A methionine on a helix of the target, a DUF982 domain-containing protein, lies among nonpolar and basic side chains at the site that this nanobody covers. All structures here are computed, and each statement about binding is a prediction from the modelled interface, not a measurement.

Target sequence: MTNAVSLLSIRRVLNEFCEENCLPIGCSTAVDAAKYLMRIASTEAVSGSMLRSALDQWMAERVPVAA

Starting nanobody: EVQLVESGGGLVQPGGSLTLSCAASGSILSIIIMAWYRQAPGKKRELVAGITDDGNTRYMDSVKGRFTISRDNAKNSVYLQMNSLRAEDTAVYYCAALVIGDGFSDYWGQGTLVTVSS

The predicted pose of the binder on its target:
Amino acid sequence: MTNAVSLLSIRRVLNEFCEENCLPIGCSTAVDAAKYLMRIASTEAVSGSMLRSALDQWMAERVPVAA
Amino acid sequence: EVQLVESGGGLVQPGGSLTLSCAASGSILSIIIMAWYRQAPGKKRELVAGITDDGNTRYMDSVKGRFTISRDNAKNSVYLQMNSLRAEDTAVYYCAALVIGDGFSDYWGQGTLVTVSS
């Protein structure tokens, strides 16, 4: 139950994040968010809510890389 | 949509090596992450290694230094080089892809069996 995050969990978190932040699917921010979650998720027993909180913090701290 | 086909599984002795391949077809430009998962009998499926479309890699701790994930964009393929194999590496290995389209979607291959036994 509290195993390393599966690709399915990352998918669900990303879709909710993009919807709630009004991010166009396919934009560079959405792609970067997916890569960020992959980097942080695979070595911790983390929940989807912890992943979402990390992603919200990441978004708040970023300068957009491409636009 | 994306189709993933694994190959390269088989029987190998402890200490041996094996290379798994996963060929992707379909909407391949939409793939942003490819990964290998494995599932041993009676255990939960676990992430083994992942690679992003720009080449960043990630490994579970138990395989670091023994397994290498790589990607050949020209062939739309990802590989898992497995060295110094141990009995605990015995599992069905699955190729998976995270794809972006109208939302994020995941696709999985059929799995390929790796058996490490003397």

Numbering is sequential along each chain and follows no antibody scheme. In the starting design, binder Ile33 and Leu47 rest on that methionine, target Met38. Binder Asp53 and Asp54 pair with target Lys35, and binder Asp106 with target Arg11, while binder Phe104 lies against a patch that includes target Leu14, Ala30 and Ala34. Each step edits the current lead, initially this design, and is compared with it.

## Step 1: I32E

With I32E in CDR1, predicted binding is weaker. Ile32 only grazes target Val31 and Ala34, and the glutamate variant cannot be placed reliably. A charge may be unwelcome beside these nonpolar residues, and the edit is dropped.

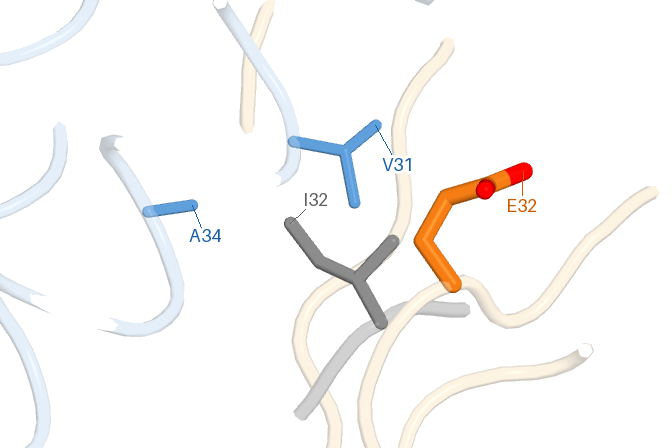
I32E near target Val31 and Ala34, with the old side chain gray, the new one orange and target residues blue. Each close-up shows one of several predicted models, with close polar atoms joined by dashes; some don't hold up in repeat predictions, and the text doesn't count them.

## Step 2: L98V

The CDR3 edit L98V is predicted to be harmful and is not kept. Leu98 lies against target Arg11, whereas the valine variant yields no dependable structure. The shorter side chain may fail to reach the arginine's aliphatic stem.

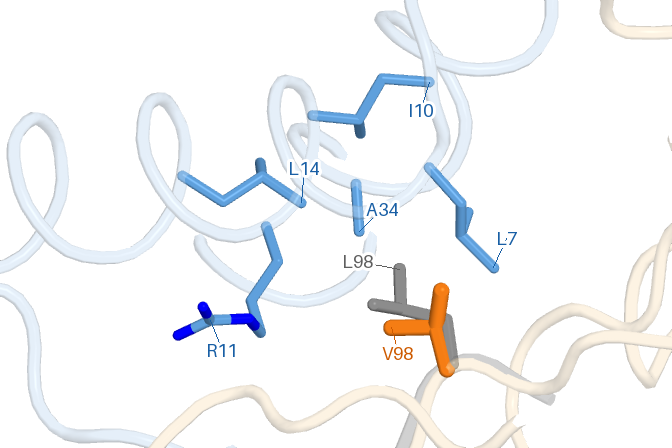
L98V with target Leu7, Ile10, Arg11, Leu14 and Ala34.

## Step 3: T52W and D53Q

Together, T52W and D53Q in CDR2 are expected to hurt, and neither is retained. Thr52 touches target Lys35 and Asp53 forms a salt bridge with it, but the variant's placement is uncertain. Added bulk, lost charge or both could be responsible.

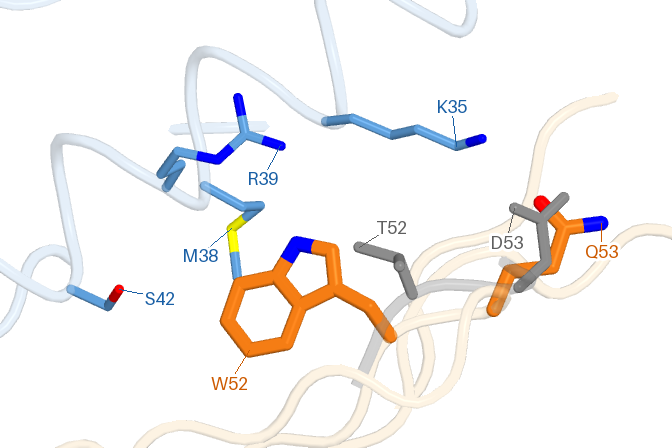
T52W and D53Q with target Lys35, Met38, Arg39 and Ser42.

## Step 4: G50N

G50N, in CDR2, is predicted to boost binding greatly. Glycine scarcely reaches target Met38, while asparagine packs against it and hydrogen-bonds to target Ser42. The compact amide appears to fill an empty space and give the serine a polar partner. This variant becomes the current lead.

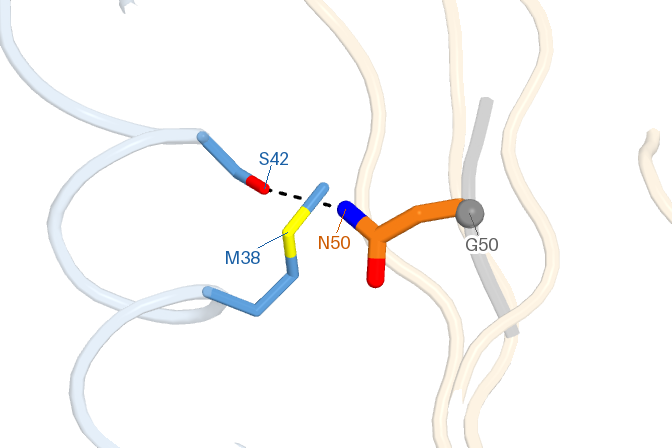
G50N beside target Met38 and Ser42.

## Step 5: D106E

D106E in CDR3 is predicted to diminish binding, so aspartate stays. Either acid forms a salt bridge with target Arg11 and touches target Leu7 and Leu8. With glutamate, however, binder Leu98 loses its contact with Arg11, suggesting that the extra length disturbs neighbouring packing even though the charge is conserved.

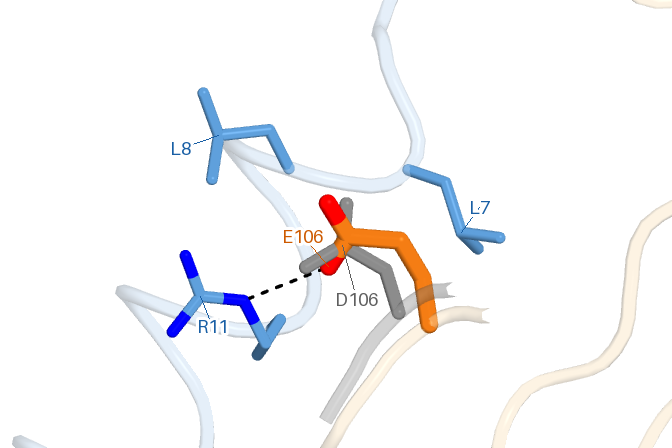
D106E with target Leu7, Leu8 and Arg11.

## Step 6: L98F and I100M

Predicted binding is much weaker when L98F and I100M are combined in CDR3, and both are discarded. In the current lead, Leu98 contacts target Leu7 and Arg11, and Ile100 contacts target Ile25. The variant has no trustworthy placement. Both replacements are still hydrophobic, so shape is a plausible cause, though neither edit can be singled out.

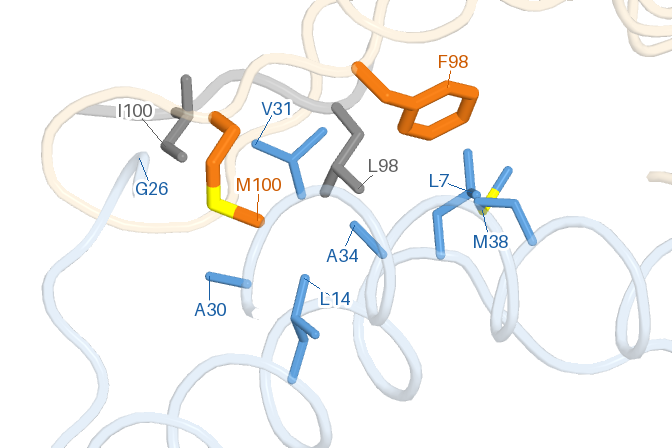
L98F and I100M with target residues including Leu7, Leu14, Val31 and Ala34.

## Step 7: N50R

The CDR2 edit N50R is expected to hurt badly and is rejected. It removes the asparagine that meets target Met38 and Ser42, and no reliable arrangement emerges with arginine. A long cation may be too large for this space and poorly suited to the nearby target Lys35 and Arg39.

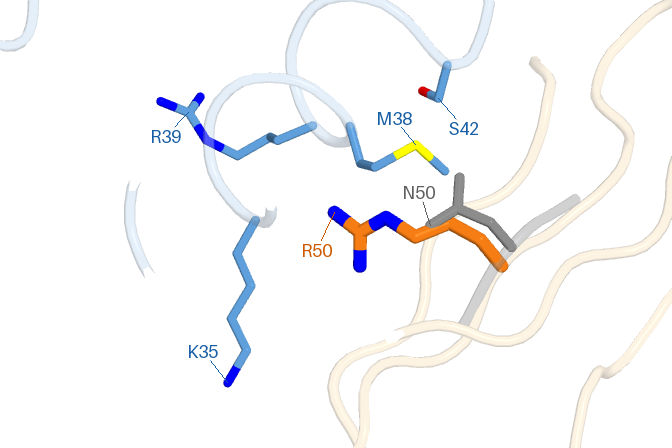
N50R with target Lys35, Met38, Arg39 and Ser42.

## Step 8: N50I

At the same position, N50I is predicted to be very harmful, and Asn50 remains. The variant's contacts cannot be assigned with confidence. Isoleucine could in principle pack against target Met38, but its branched side chain cannot hydrogen-bond to target Ser42, so nonpolar bulk alone seems insufficient.

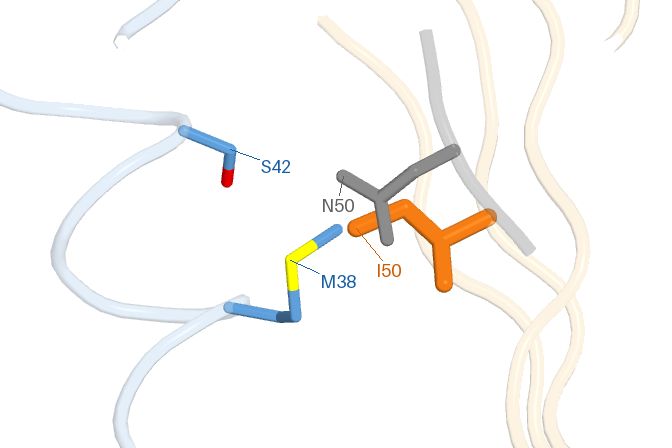
N50I beside target Met38 and Ser42.

## Step 9: S105E

S105E in CDR3 is predicted to be harmless, with no clear benefit. Serine and glutamate both only brush target Arg11, although binder Asp106 gains packing against it. The added acid forms no salt bridge, which may explain its small effect. The current lead keeps Ser105.

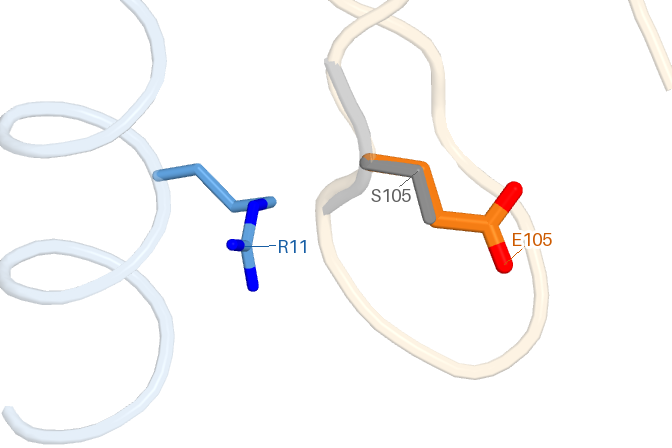
S105E near target Arg11.

## Step 10: R58N

With R58N in CDR2, predicted binding is stronger. Arg58 lies against target Arg39 and Ser42, bringing like charges close together. Asparagine keeps the Arg39 contact without the charge, probably relieving repulsion. Elsewhere, binder Ile33 gains contact with target Lys35, and binder Lys44 with target Ala4. The edit joins G50N in the current lead.

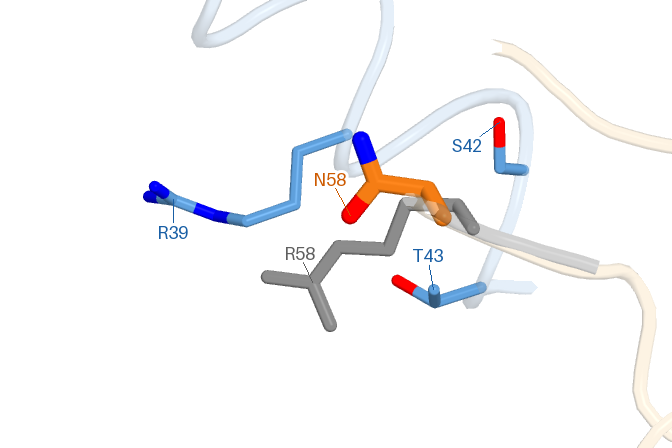
R58N with target Arg39, Ser42 and Thr43.

## Step 11: I32E

On this background, I32E is predicted to diminish binding sharply and is not adopted. Ile32 skims target Ala34, whereas glutamate presses on target Val31. Binder Leu98 and Ile100 gain nonpolar contacts, but framework Tyr37 loses its hydrogen bonds to the target backbone at Val5 and Leu7, along with its packing on Leu7. Accommodating a charge beside a nonpolar surface may shift the whole binder.

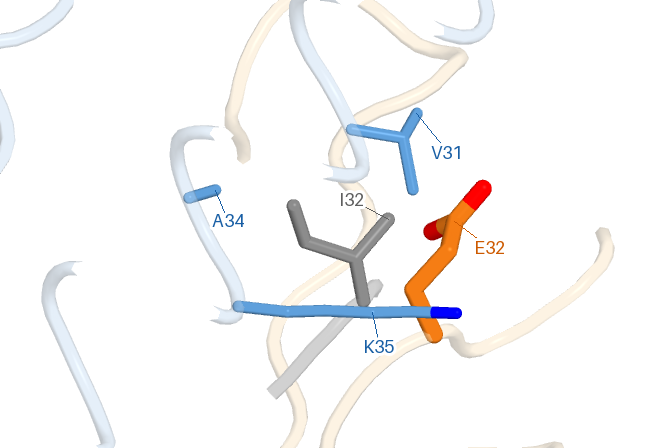
I32E with target Val31, Ala34 and Lys35.

## Step 12: D53N

Predicted binding is essentially unchanged by D53N in CDR2. The salt bridge to target Lys35 becomes a hydrogen bond, which seems adequate, perhaps because binder Asp54 still offers a negative charge. The current lead retains Asp53.

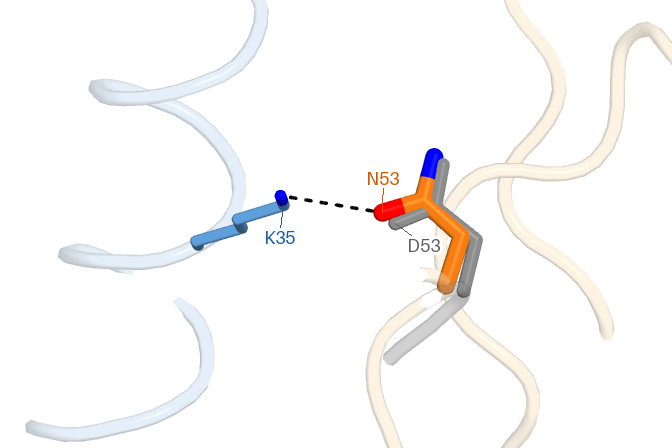
D53N beside target Lys35.

## Step 13: N50G

The CDR2 reversion N50G makes predicted binding far weaker. Glycine gives up the hydrogen bond to target Ser42 and nearly all contact with target Met38. Binder Ile33, Lys44 and Leu47 also lose contact with target Lys35, Ala4 and Ala41, respectively. Asn50 thus appears to help seat the wider interface, and it is kept.

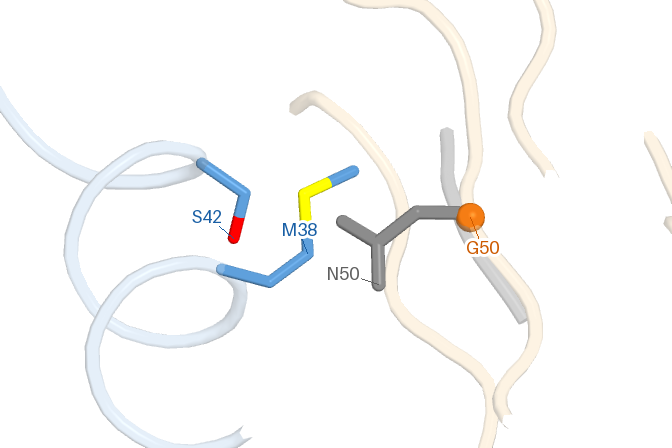
N50G beside target Met38 and Ser42.

## Step 14: D106W

D106W in CDR3 is expected to hurt severely and is set aside. Tryptophan touches target Leu7 and Met38 but forfeits aspartate's salt bridge to target Arg11 and its contact with target Leu8. Although binder Ile32 gains target Val31, binder Tyr37 loses its hydrogen bonds to the target backbone, and binder Lys44 leaves target Ala4. The new packing apparently cannot repay these losses.

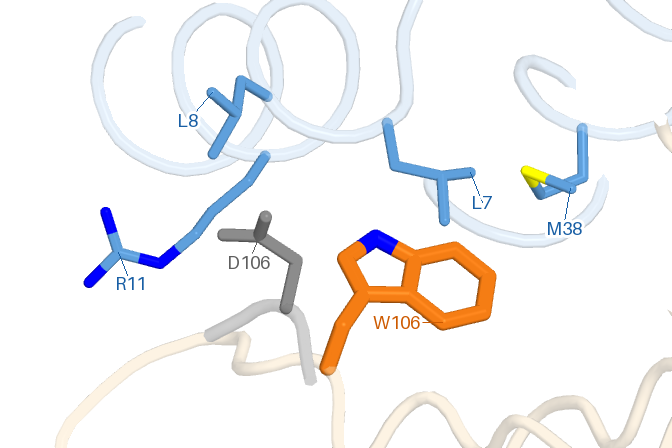
D106W with target Leu7, Leu8, Arg11 and Met38.

## Step 15: I32L and N50G

Pairing I32L in CDR1 with N50G in CDR2 is predicted to be highly harmful, and the current lead stands. Leu32 reaches target Val31, and binder Asn58 gains target Ser42, but the contacts lost in step 13 disappear again. Since N50G alone carries a large predicted penalty, it probably accounts for this one, leaving the effect of I32L unresolved.

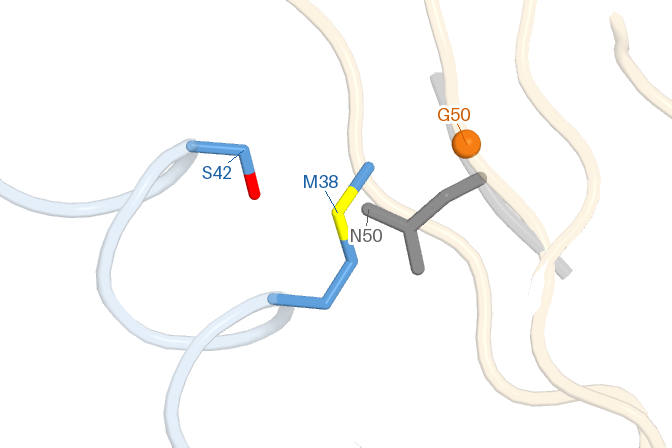
The N50G edit of this pair, with target Met38 and Ser42.

## Step 16: T52S and G103R

The combination of T52S in CDR2 and G103R in CDR3 is expected to help, and both edits enter the current lead. Serine contacts target Lys35 as threonine does, and arginine, like glycine, only grazes target Asn15 and Ile25. The contacts do not explain the gain, and neither edit can be credited alone.

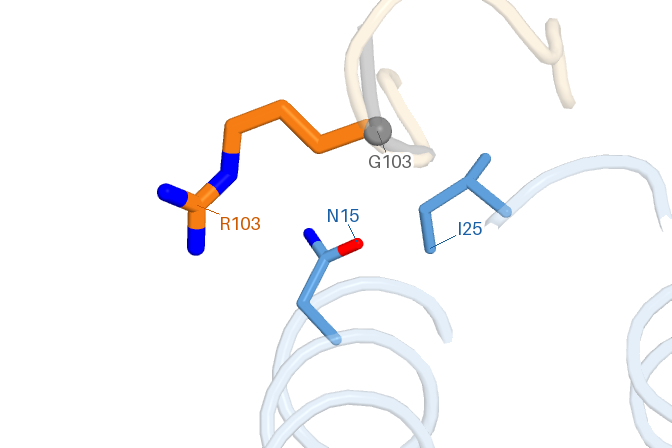
G103R near target Asn15 and Ile25.

## Step 17: N58D and L98F

N58D in CDR2 with L98F in CDR3 is predicted to diminish binding greatly, so neither is carried forward. Asp58 keeps target Arg39 and adds Thr43, Phe98 keeps target Leu7 and Arg11 and adds Leu14 and Ala34, and binder Ile100 gains target Val31. However, binder Tyr37 loses its hydrogen bond to target Val5 and its packing on Ser6, and binder Leu47 loses a backbone hydrogen bond with target Asn3. The larger ring may displace the framework, but the edits are not tested separately.

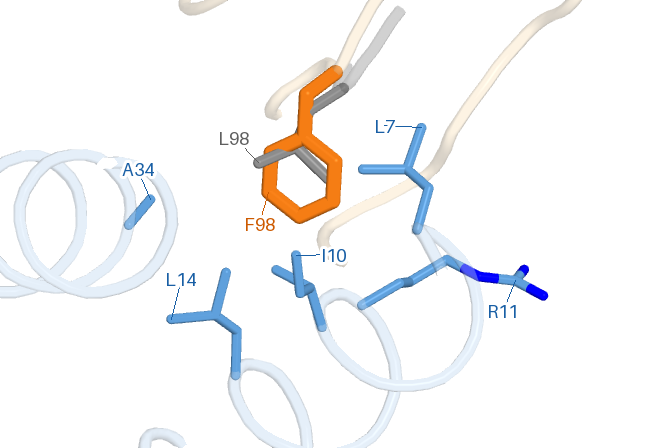
L98F with target Leu7, Ile10, Arg11, Leu14 and Ala34.

## The resulting design

The best design overall comes from step 16 and carries G50N, T52S, R58N and G103R. Its predicted binding is far stronger than that of the starting nanobody, and its interface is modelled with moderate confidence.

Final sequence: EVQLVESGGGLVQPGGSLTLSCAASGSILSIIIMAWYRQAPGKKRELVANISDDGNTNYMDSVKGRFTISRDNAKNSVYLQMNSLRAEDTAVYYCAALVIGDRFSDYWGQGTLVTVSS

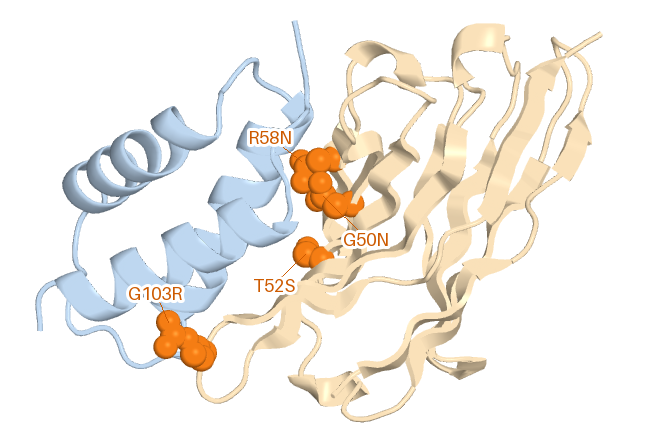
The final complex, with the target pale blue, the binder pale orange and side chains that differ from the start as orange spheres.

## What the predictions favor

In CDR2, the predictions most clearly favor asparagine at binder position 50, where it packs against target Met38 and hydrogen-bonds to target Ser42; glycine, isoleucine and arginine all fare much worse. At position 58, facing target Arg39, they prefer neutral asparagine to arginine. Binder Asp53 and Asp54 complement target Lys35, although an amide at 53 is tolerated. Binder Ser52 and Arg103 are supported only as a pair.

In CDR3, they favor leucine at 98 and the short acid at 106, both against target Leu7 and Arg11. Binder Ile100 and Phe104 supply further nonpolar packing, while framework Tyr37 and Leu47 hold the target's N-terminal backbone, though none of these is edited on its own.

The predictions argue against glutamate at binder position 32 and tryptophan at 106 and, less certainly, against aromatic bulk at 52 or 98, which appears only in paired edits. They also disfavor extra local packing that comes at the cost of the framework's hydrogen bonds to the target backbone.